Substitutions in a nanobody modelled against a Bifidobacterium HNH domain-containing protein

The surface that the binder covers is made mostly of loops, with part of a helix and a strand alongside, and it mixes charged, polar and aromatic side chains. It belongs to an HNH domain-containing protein from Bifidobacterium, and the sequence shown may be one domain of that protein. All structures and binding outcomes described here come from computational prediction, not from measurement.

Target sequence: MSRRKTDNPSKKTCDMVDSRDGYRCVRCGRSLYAVSGSRHHRMLRKQAPKSIKHNVENLILLCGSGDTGCHGYVHANPAESYGKGWMVKSYEIPASKPLLTFHGWVLLHHDGTMAPYRMEKS

Starting nanobody sequence: QVQLVESGGALVQPGGSLRLSCAASGFTFSDYNMRWYRQAPGKEREWVAGMNKSGRLPSYEDSVKGRFTISRDDARNTVYLQMNSLKPEDTAVYYCNVKIGRDYWGQGTQVTVSS

A model of the two together, with the target as the first chain:
């Protein structure tokens, strides 16, 4: 039997992600106190090097599961997801990839902060 | 054994305010997220507000956002719901909730907003 060492983000990382995202789905804004959700890896686990995989800027909160909510939507719509930063290509850098949220476009910083991102002139 | 005891429910006029309290015992309060739910007659229990263990991440159901404020006081093992600008639609039994493997509920406190 495998002695399981889970390949999951640390509790500190999880708390930082939850705080940054206000415990809401970043796509639709629905509270994860009201509906189930999870921390989604923007650069997929199998593609991400260890230096990126569990970084706060690679993790976002999404409501639902693989067949419901925004979690399911993101996986079912990869072209849109890569375009909107919900998914990040293995050759990209999550901290440099703009992310569309229910509040607008942002960049997610490695230190757990985020800032508005201007896709176009105001 | 986990206990949650709500208090503060009352009859108020529309536009009024109430503060609900939920006293918690039987678990390490500071380790867990806390939630408020409500149940109106003939309706299913619905989520109203939640607050994480850090005390910094409140979230609200859309119909109460801007009117209700959840807070917690870890020294008193208590979570609060400040309800302002109350409407008849807010009439319900209000329940405190914590999930520790499973959901635990209080007995509820009745809030009645008479039009």
């Amino acid at each position: 039997m495998s002695r399981r060492k889970t390949d999951n983000p640390s509790k500190k990382t999880c708390d930082m992600v939850d705080s940054r995202d206000g415990y809401r789905c970043v796509r639709c804004g629905r509270s994860l106190y009201a509906v189930s959700g999870s921390r989604h890896h923007r650069m997929l686990r199998k593609q991400a090097p260890k230096s990126i995989k569990h970084n706060v800027e690679n993790l976002i909160l999404l409501c639902g599961s693989g067949d419901t909510g925004c979690h399911g939507y993101v996986h079912a719509n990869p072209a849109e997801s890569y375009g909107k930063g919900w998914m990040v290509k293995s050759y990209e850098i999550p901290a440099s990839k703009p992310l569309l949220t229910f509040h607008g476009w942002v960049l997610l910083h490695h230190d757990g902060t985020m800032a508005p991102y201007r896709m176009e002139k105001s | 054994q986990v206990q949650l005891v709500e208090s503060g429910g009352a009859l108020v006029q529309p536009g009024g305010s109430l503060r609900l309290s939920c006293a918690a015992s039987g678990f390490t309060f500071s380790d867990y997220n806390m939630r408020w739910y409500r149940q109106a007659p003939g309706k299913e229990r619905e989520w109203v507000a939640g607050m994480n263990k850090s005390g910094r991440l409140p979230s609200y159901e859309d119909s109460v956002k801007g009117r209700f404020t959840i807070s917690r006081d870890d020294a008193r093992n208590t979570v609060y719901l400040q309800m302002n600008s109350l409407k008849p639609e807010d009439t319900a039994v209000y329940y405190c909730n914590v999930k520790i493997g499973r959901d635990y509920w209080g007995q509820g406190t009745q809030v009645t907003v008479s039009s």

Residues are numbered sequentially along each chain, not by an antibody scheme. On the target, Asp18 and Ser19 lie in a helix, Arg39 in a strand, and Gly22 to Arg24, Ser31 to Ala34 and Ser36 in loops. Every substitution is in the binder, and CDR1 to CDR3 are its variable loops. Each variant is made from and compared with the baseline, the best design up to that point. The first baseline is the starting nanobody, which the model cannot place reliably on the target.

Variant 1. With glycine 50 to valine in CDR2, the binder is predicted to hold the target less firmly. Valine adds a branched side chain and restricts the backbone where glycine leaves it free. Neither design has a dependable placement, however, so no contact can explain the difference. Gly50 stays.

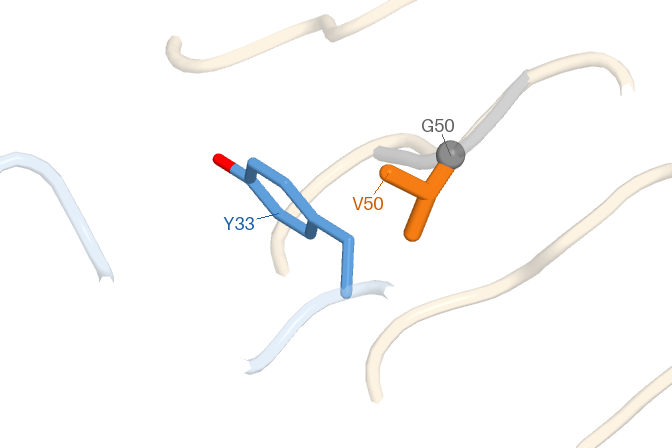
Glycine 50 to valine near target Tyr33, with the old binder laid onto the new pose and, as in all close-ups, the old side chain gray, the new one orange and target residues blue. Dashes in these pictures mark polar contacts in a single prediction; only those that persist from model to model count as bonds in the text.

Variant 2. With aspartate 31 to serine in CDR1 and aspartate 103 to serine in CDR3, predicted binding improves. The binder now settles into a defined position, yet neither serine makes a lasting contact with the target. Removing negative charge may help indirectly, or the loops may change shape, but the contacts do not say, and the two effects cannot be separated. Both serines enter the baseline.

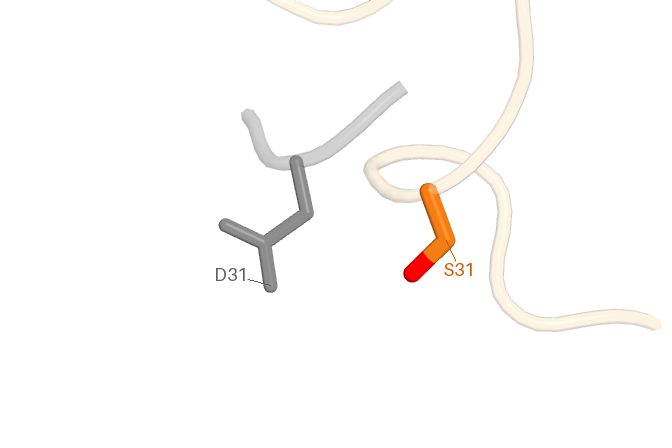
Aspartate 31 to serine, with no target residue close enough to be drawn.

Variant 3. Predicted binding by the variant with glycine 50 to proline and leucine 57 to proline, both in CDR2, trails that of the baseline by a wide margin. In the baseline, Gly50 only grazes target Tyr33, while Leu57 rests against target Asp18 and Ser19 and makes a backbone hydrogen bond to Tyr33. The variant has no reliable placement. Proline stiffens the chain and lacks an amide hydrogen, so either substitution could upset this part of CDR2. Neither is kept.

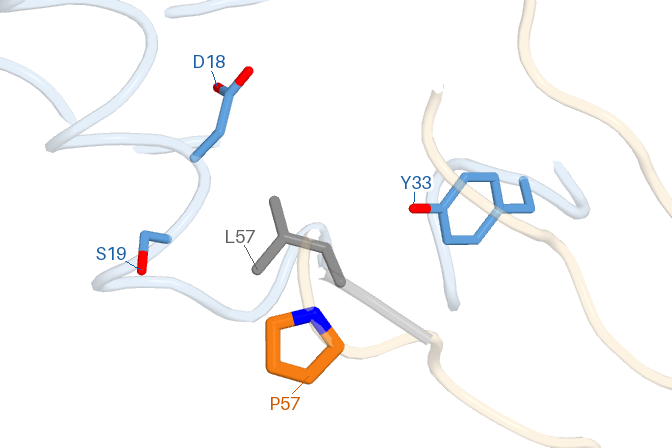
Leucine 57 to proline, laid onto the baseline's pose, with target Asp18, Ser19 and Tyr33.

Variant 4. With glycine 50 to tyrosine, the binder is expected to hold the target much less firmly. The faint contact between Gly50 and target Tyr33 gives way to an uncertain arrangement of the whole complex. That faint contact need not mean there is space to fill: the absence of a side chain may be what lets the target's ring come close. Gly50 is retained.

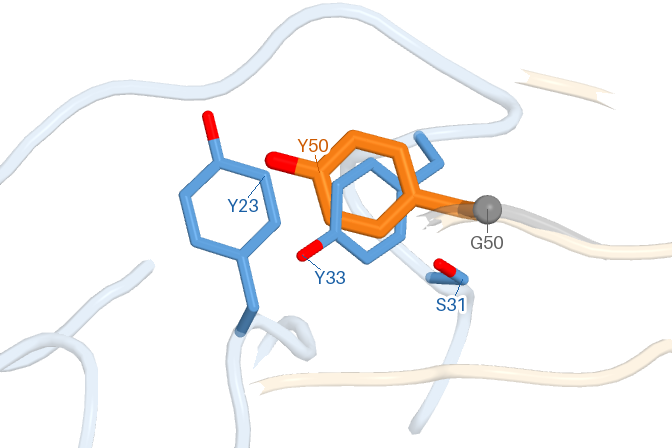
Glycine 50 to tyrosine, laid onto the baseline's pose, with target Tyr23, Ser31 and Tyr33.

Variant 5. In the case of glycine 50 to methionine with serine 59 to methionine, both in CDR2, predicted binding suffers greatly. The baseline's Ser59 hydrogen-bonds to target Arg24 and Ser31 and lies against Tyr33, whereas the variant finds no settled position. Methionine cannot reproduce the hydroxyl's bonds at 59, and at 50 it adds bulk beside target Tyr33. Either could be responsible, and both are dropped.

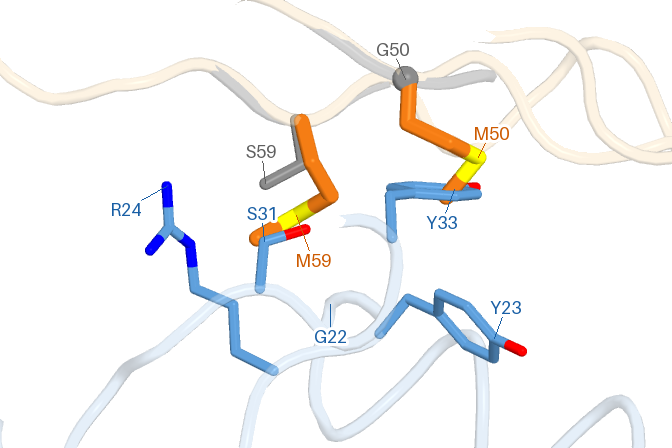
Serine 59 to methionine and glycine 50 to methionine, laid onto the baseline's pose, with target Gly22, Tyr23, Arg24, Ser31 and Tyr33.

Variant 6. Modelled binding by the glycine 50 to aspartate variant falls far short of the baseline's. The model again cannot place the binder with confidence. Burying a carboxylate beside target Tyr33 would be costly, but uncharged valine and tyrosine also fare poorly here. A lack of room, or a need for glycine's backbone freedom, fits all three better than charge does. The baseline is unchanged.

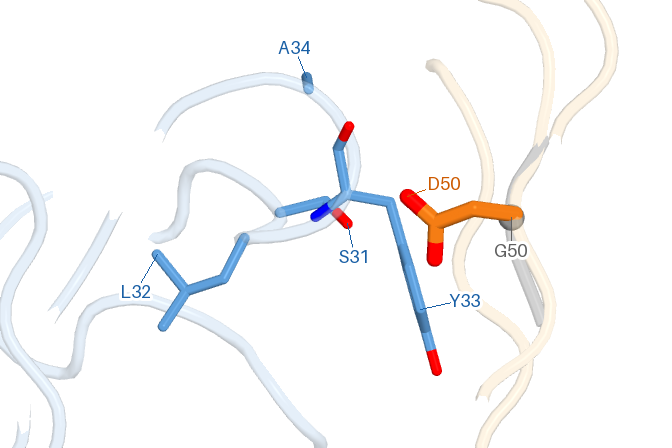
Glycine 50 to aspartate, laid onto the baseline's pose, with target Ser31, Leu32, Tyr33 and Ala34.

Variant 7. With asparagine 33 to threonine in CDR1 and serine 59 to glutamate, the binder's predicted hold is much looser. Both original residues lie against target Tyr33, and Ser59 also has its bonds to target Arg24 and Ser31. Glutamate might seem a natural partner for Arg24, but no dependable complex emerges. Its length or charge may not suit the site, or branched threonine may fit poorly against the ring. Both are discarded.

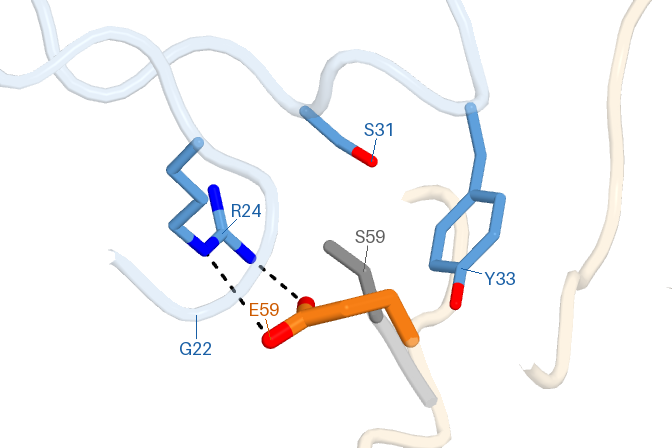
Serine 59 to glutamate, with target Gly22, Arg24, Ser31 and Tyr33.

Variant 8. For methionine 51 to leucine with asparagine 52 to lysine, both in CDR2, computed binding improves. Leu51, like the methionine, only brushes target Tyr33. Lys52 preserves the asparagine's backbone hydrogen bond and side-chain contact with Tyr33, and reaches further to lie against target Tyr23 and Asp18, forming a salt bridge with the latter. Its positive charge also comes close to target Arg39, a possible cost. The new contacts suggest that lysine supplies the gain, although it is not tested apart from leucine. Both are carried forward.

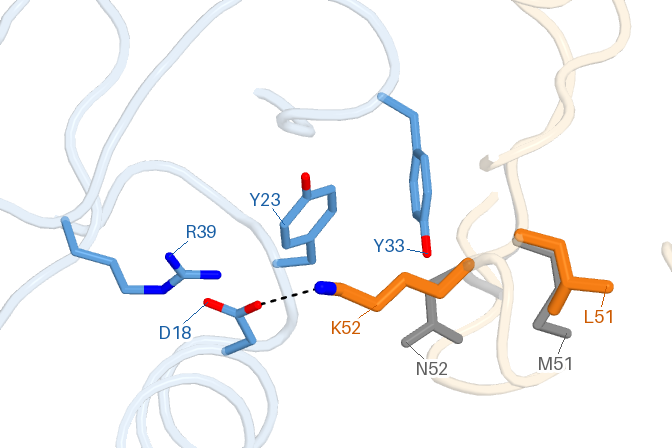
Asparagine 52 to lysine and methionine 51 to leucine, with target Asp18, Tyr23, Tyr33 and Arg39.

Variant 9. Predicted binding by the arginine 56 to lysine variant resembles that of the baseline. This CDR2 arginine has only glancing contact with target Ser19 and Tyr33, and lysine retains just the touch on Tyr33. Exchanging one long, positive side chain for another appears to matter little at the margin of the interface. Arg56 remains.

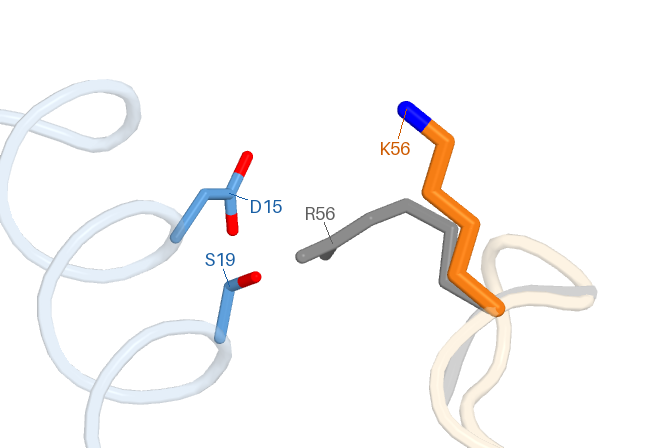
Arginine 56 to lysine, with target Asp15 and Ser19.

Variant 10. With leucine 51 to isoleucine and leucine 57 to tryptophan, the binder is predicted to hold the target far less firmly. Leu51 contributes little direct contact, but Leu57 fits against the target helix at Asp18 and Ser19 while its backbone bonds to Tyr33. The variant's position is unresolved. A large indole may not fit against the helix, though isoleucine's branching could also disturb the loop. Both leucines stay.

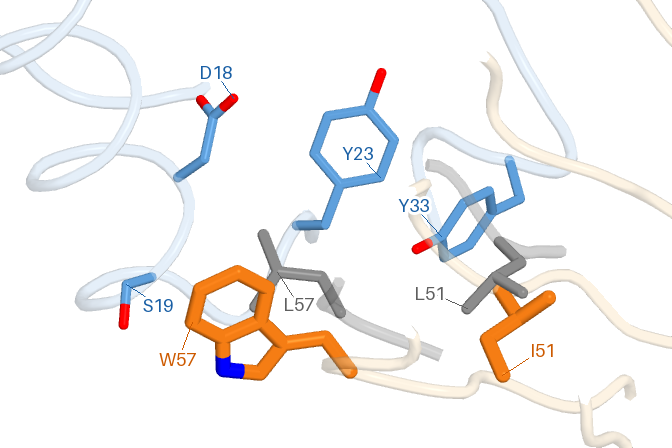
Leucine 57 to tryptophan and leucine 51 to isoleucine, with target Asp18, Ser19, Tyr23 and Tyr33.

Variant 11. As for leucine 51 to aspartate with arginine 56 to lysine, modelled binding suffers. Asp51 still skims target Tyr33, Lys56 has no persistent contact, and Lys52 no longer rests its side chain against target Asp18. Since the lysine at 56 is about neutral alone, aspartate is the likelier cause. Replacing a hydrophobic residue with a charged one may shift CDR2 and with it the neighbouring Lys52. The pair is not adopted.

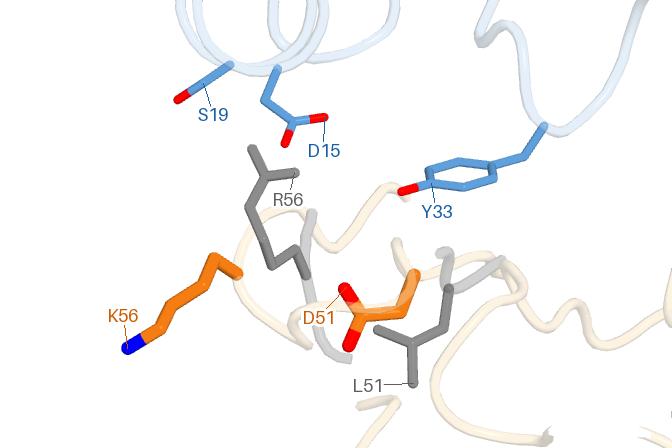
Arginine 56 to lysine and leucine 51 to aspartate, with target Asp15, Ser19 and Tyr33.

Variant 12. Expected binding by the variant with lysine 52 to arginine and leucine 57 to valine trails that of the baseline. Arg52 keeps the salt bridge to target Asp18 and the backbone bond to Tyr33, and gains a salt bridge to Asp15. It loses contact with Tyr23, however, and remains near the like charge of Arg39. The shorter Val57 keeps its backbone bond to Tyr33 and its contact with Ser19, but trades Asp18 for target Gly22 and Tyr23. This variant alone cannot apportion the loss, and neither substitution is kept.

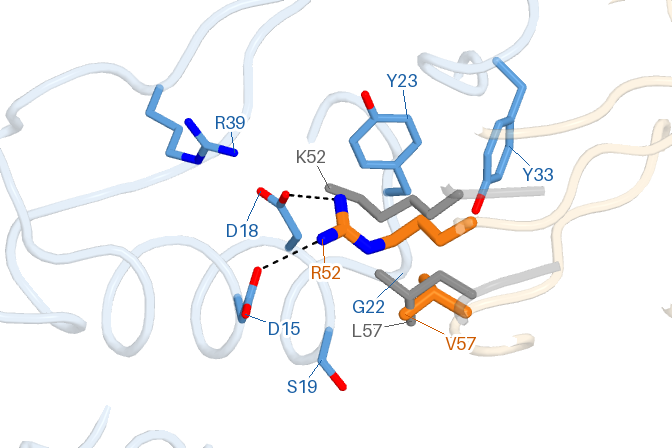
Lysine 52 to arginine and leucine 57 to valine, with target Asp15, Asp18, Ser19, Gly22, Tyr23, Tyr33 and Arg39.

Variant 13. With asparagine 33 to glutamate and serine 59 to phenylalanine, the modelled binder holds the target much less firmly. In the current baseline, Asn33 lightly touches target Tyr23 and Tyr33, while Ser59 hydrogen-bonds to target Ser31 and lies against Tyr33. The variant cannot be placed reliably. Phenylalanine brings bulk without a hydrogen-bonding group, and glutamate puts a charge near the aromatic rings, so either may interfere. The baseline stands.

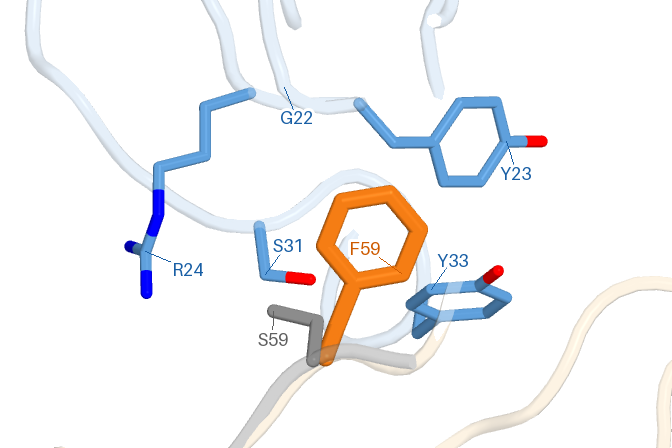
Serine 59 to phenylalanine, laid onto the baseline's pose, with target Gly22, Tyr23, Arg24, Ser31 and Tyr33.

Variant 14. In the case of leucine 51 to methionine with leucine 57 to tyrosine, predicted binding suffers badly. No trustworthy arrangement replaces the one in which Leu57 meets target Asp18, Ser19 and Tyr33. Methionine at 51 is compatible with a defined complex in an earlier baseline, so suspicion falls on the tyrosine. As with tryptophan, an aromatic ring may be too large here, though neither is tested alone. The leucines are retained.

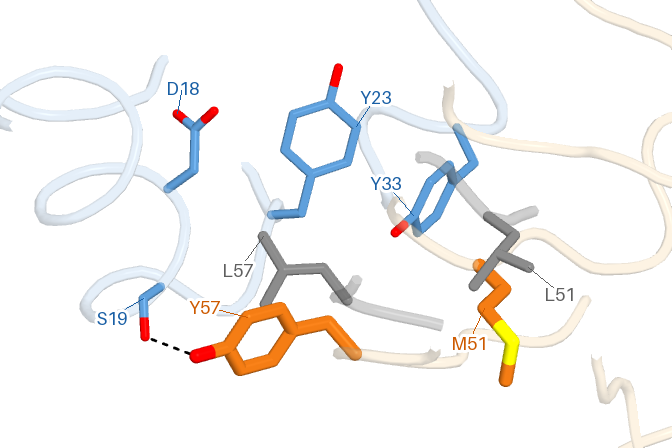
Leucine 57 to tyrosine and leucine 51 to methionine, with target Asp18, Ser19, Tyr23 and Tyr33.

Variant 15. Computed binding by the lysine 52 to arginine variant lies far below that of the baseline. As in variant 12, arginine forms salt bridges with target Asp15 and Asp18, keeps its contacts with Tyr33 and gives up Tyr23. The extra salt bridge evidently does not compensate, perhaps because the broad guanidinium group fits less well near target Tyr23 and Arg39. The milder loss in variant 12 suggests that Val57, which touches Tyr23, partly offsets the arginine. Lys52 stays.

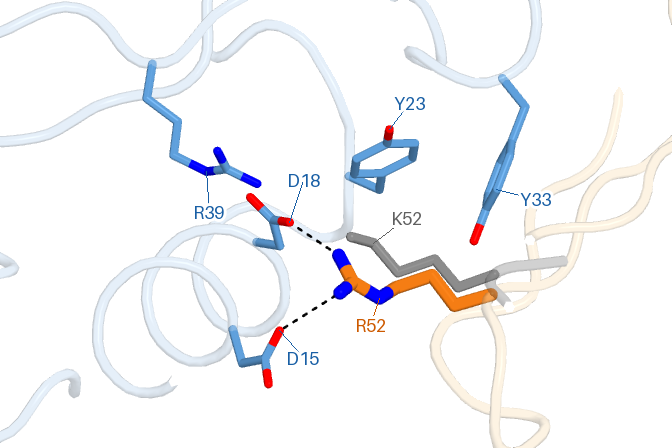
Lysine 52 to arginine, with target Asp15, Asp18, Tyr23, Tyr33 and Arg39.

Variant 16. With serine 59 to asparagine, the binder is predicted to hold the target far more firmly. Asparagine keeps the hydrogen bond to target Ser31 and the contact with Tyr33. It adds a hydrogen bond to the backbone of target Gly22 and fits closely against Arg24 and Ser31. Its amide, which both donates and accepts hydrogen bonds, seems just long enough to link the two loop segments. The larger methionine, glutamate and phenylalanine, each tried with a second substitution, yield no such fit. Asn59 joins the baseline.

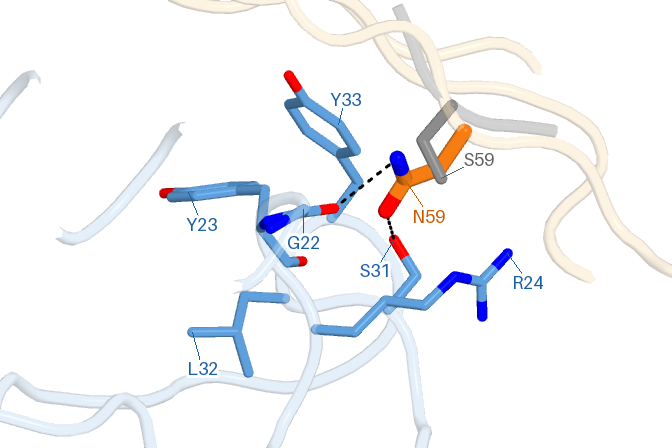
Serine 59 to asparagine, with target Gly22, Tyr23, Arg24, Ser31, Leu32 and Tyr33.

Variant 17. For glycine 50 to tyrosine, now made alongside Leu51, Lys52 and Asn59, predicted binding suffers severely. The light contact with target Tyr33 is again replaced by an unresolved complex. The improved surroundings do not rescue the substitution, which supports the inference that this position has no room for a ring. Gly50 is kept.

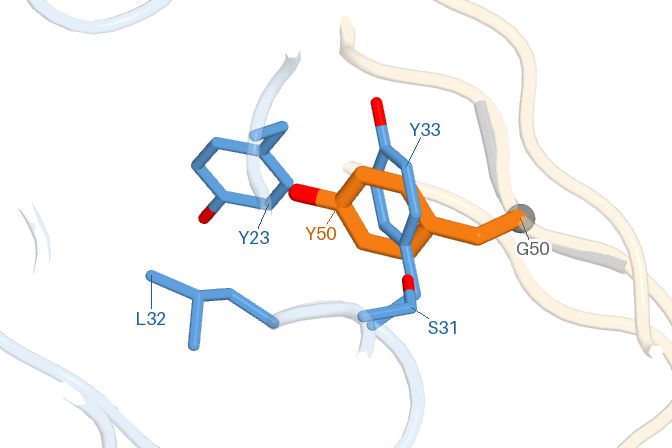
Glycine 50 to tyrosine, laid onto the baseline's pose, with target Tyr23, Ser31, Leu32 and Tyr33.

The best design overall is variant 16. It differs from the start by Ser31, Leu51, Lys52, Asn59 and Ser103, its predicted binding is far stronger, and its interface is modelled with confidence.

Final nanobody sequence: QVQLVESGGALVQPGGSLRLSCAASGFTFSSYNMRWYRQAPGKEREWVAGLKKSGRLPNYEDSVKGRFTISRDDARNTVYLQMNSLKPEDTAVYYCNVKIGRSYWGQGTQVTVSS

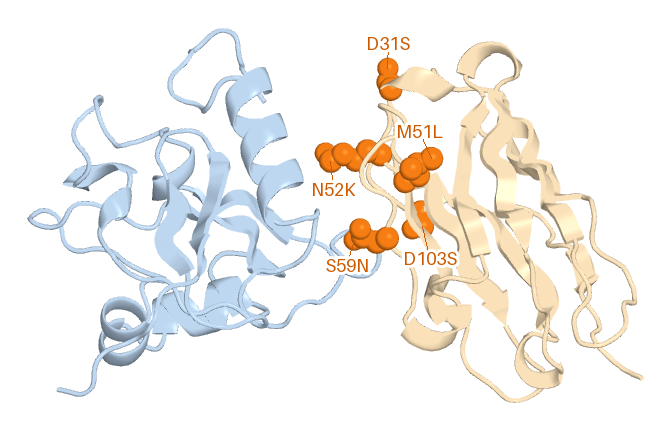
The whole final complex, with the target pale blue, the binder pale orange and the side chains that differ from the start as orange spheres.

The predictions favor a binder that surrounds target Tyr33. The binder's Asn33, Arg35, Trp47, Lys52 and Asn59 all lie against this residue, Arg35 hydrogen-bonds to its backbone, and the backbones of Lys52 and Leu57 bond to it as well. Framework Trp47 also covers target Ser31 and Ala34, the backbone of framework Tyr60 bonds to target Arg24, and Lys99 in CDR3 bonds to target Ser36. Of these binder residues, Arg35, Trp47, Tyr60 and Lys99 are never varied, so their importance is inferred from contacts alone.

Most of the evidence concerns CDR2. The modelled interface prefers glycine at 50, a hydrophobic residue such as leucine at 51, and lysine at 52 to pair with target Asp18 while lying against Tyr23. It favors a medium-sized aliphatic residue at 57 against the helix and a compact amide at 59 to reach target Gly22 and Ser31. Position 56 accepts lysine or arginine, and serines in place of the binder's aspartates at 31 and 103 help as a pair for reasons the contacts leave open. The predictions argue against every replacement tried at 50 and against arginine at 52, despite its additional salt bridge. Less certainly, because these substitutions come only in pairs, they also disfavor aspartate at 51, proline or aromatic rings at 57, long or bulky residues at 59, and threonine or glutamate in place of the binder's Asn33.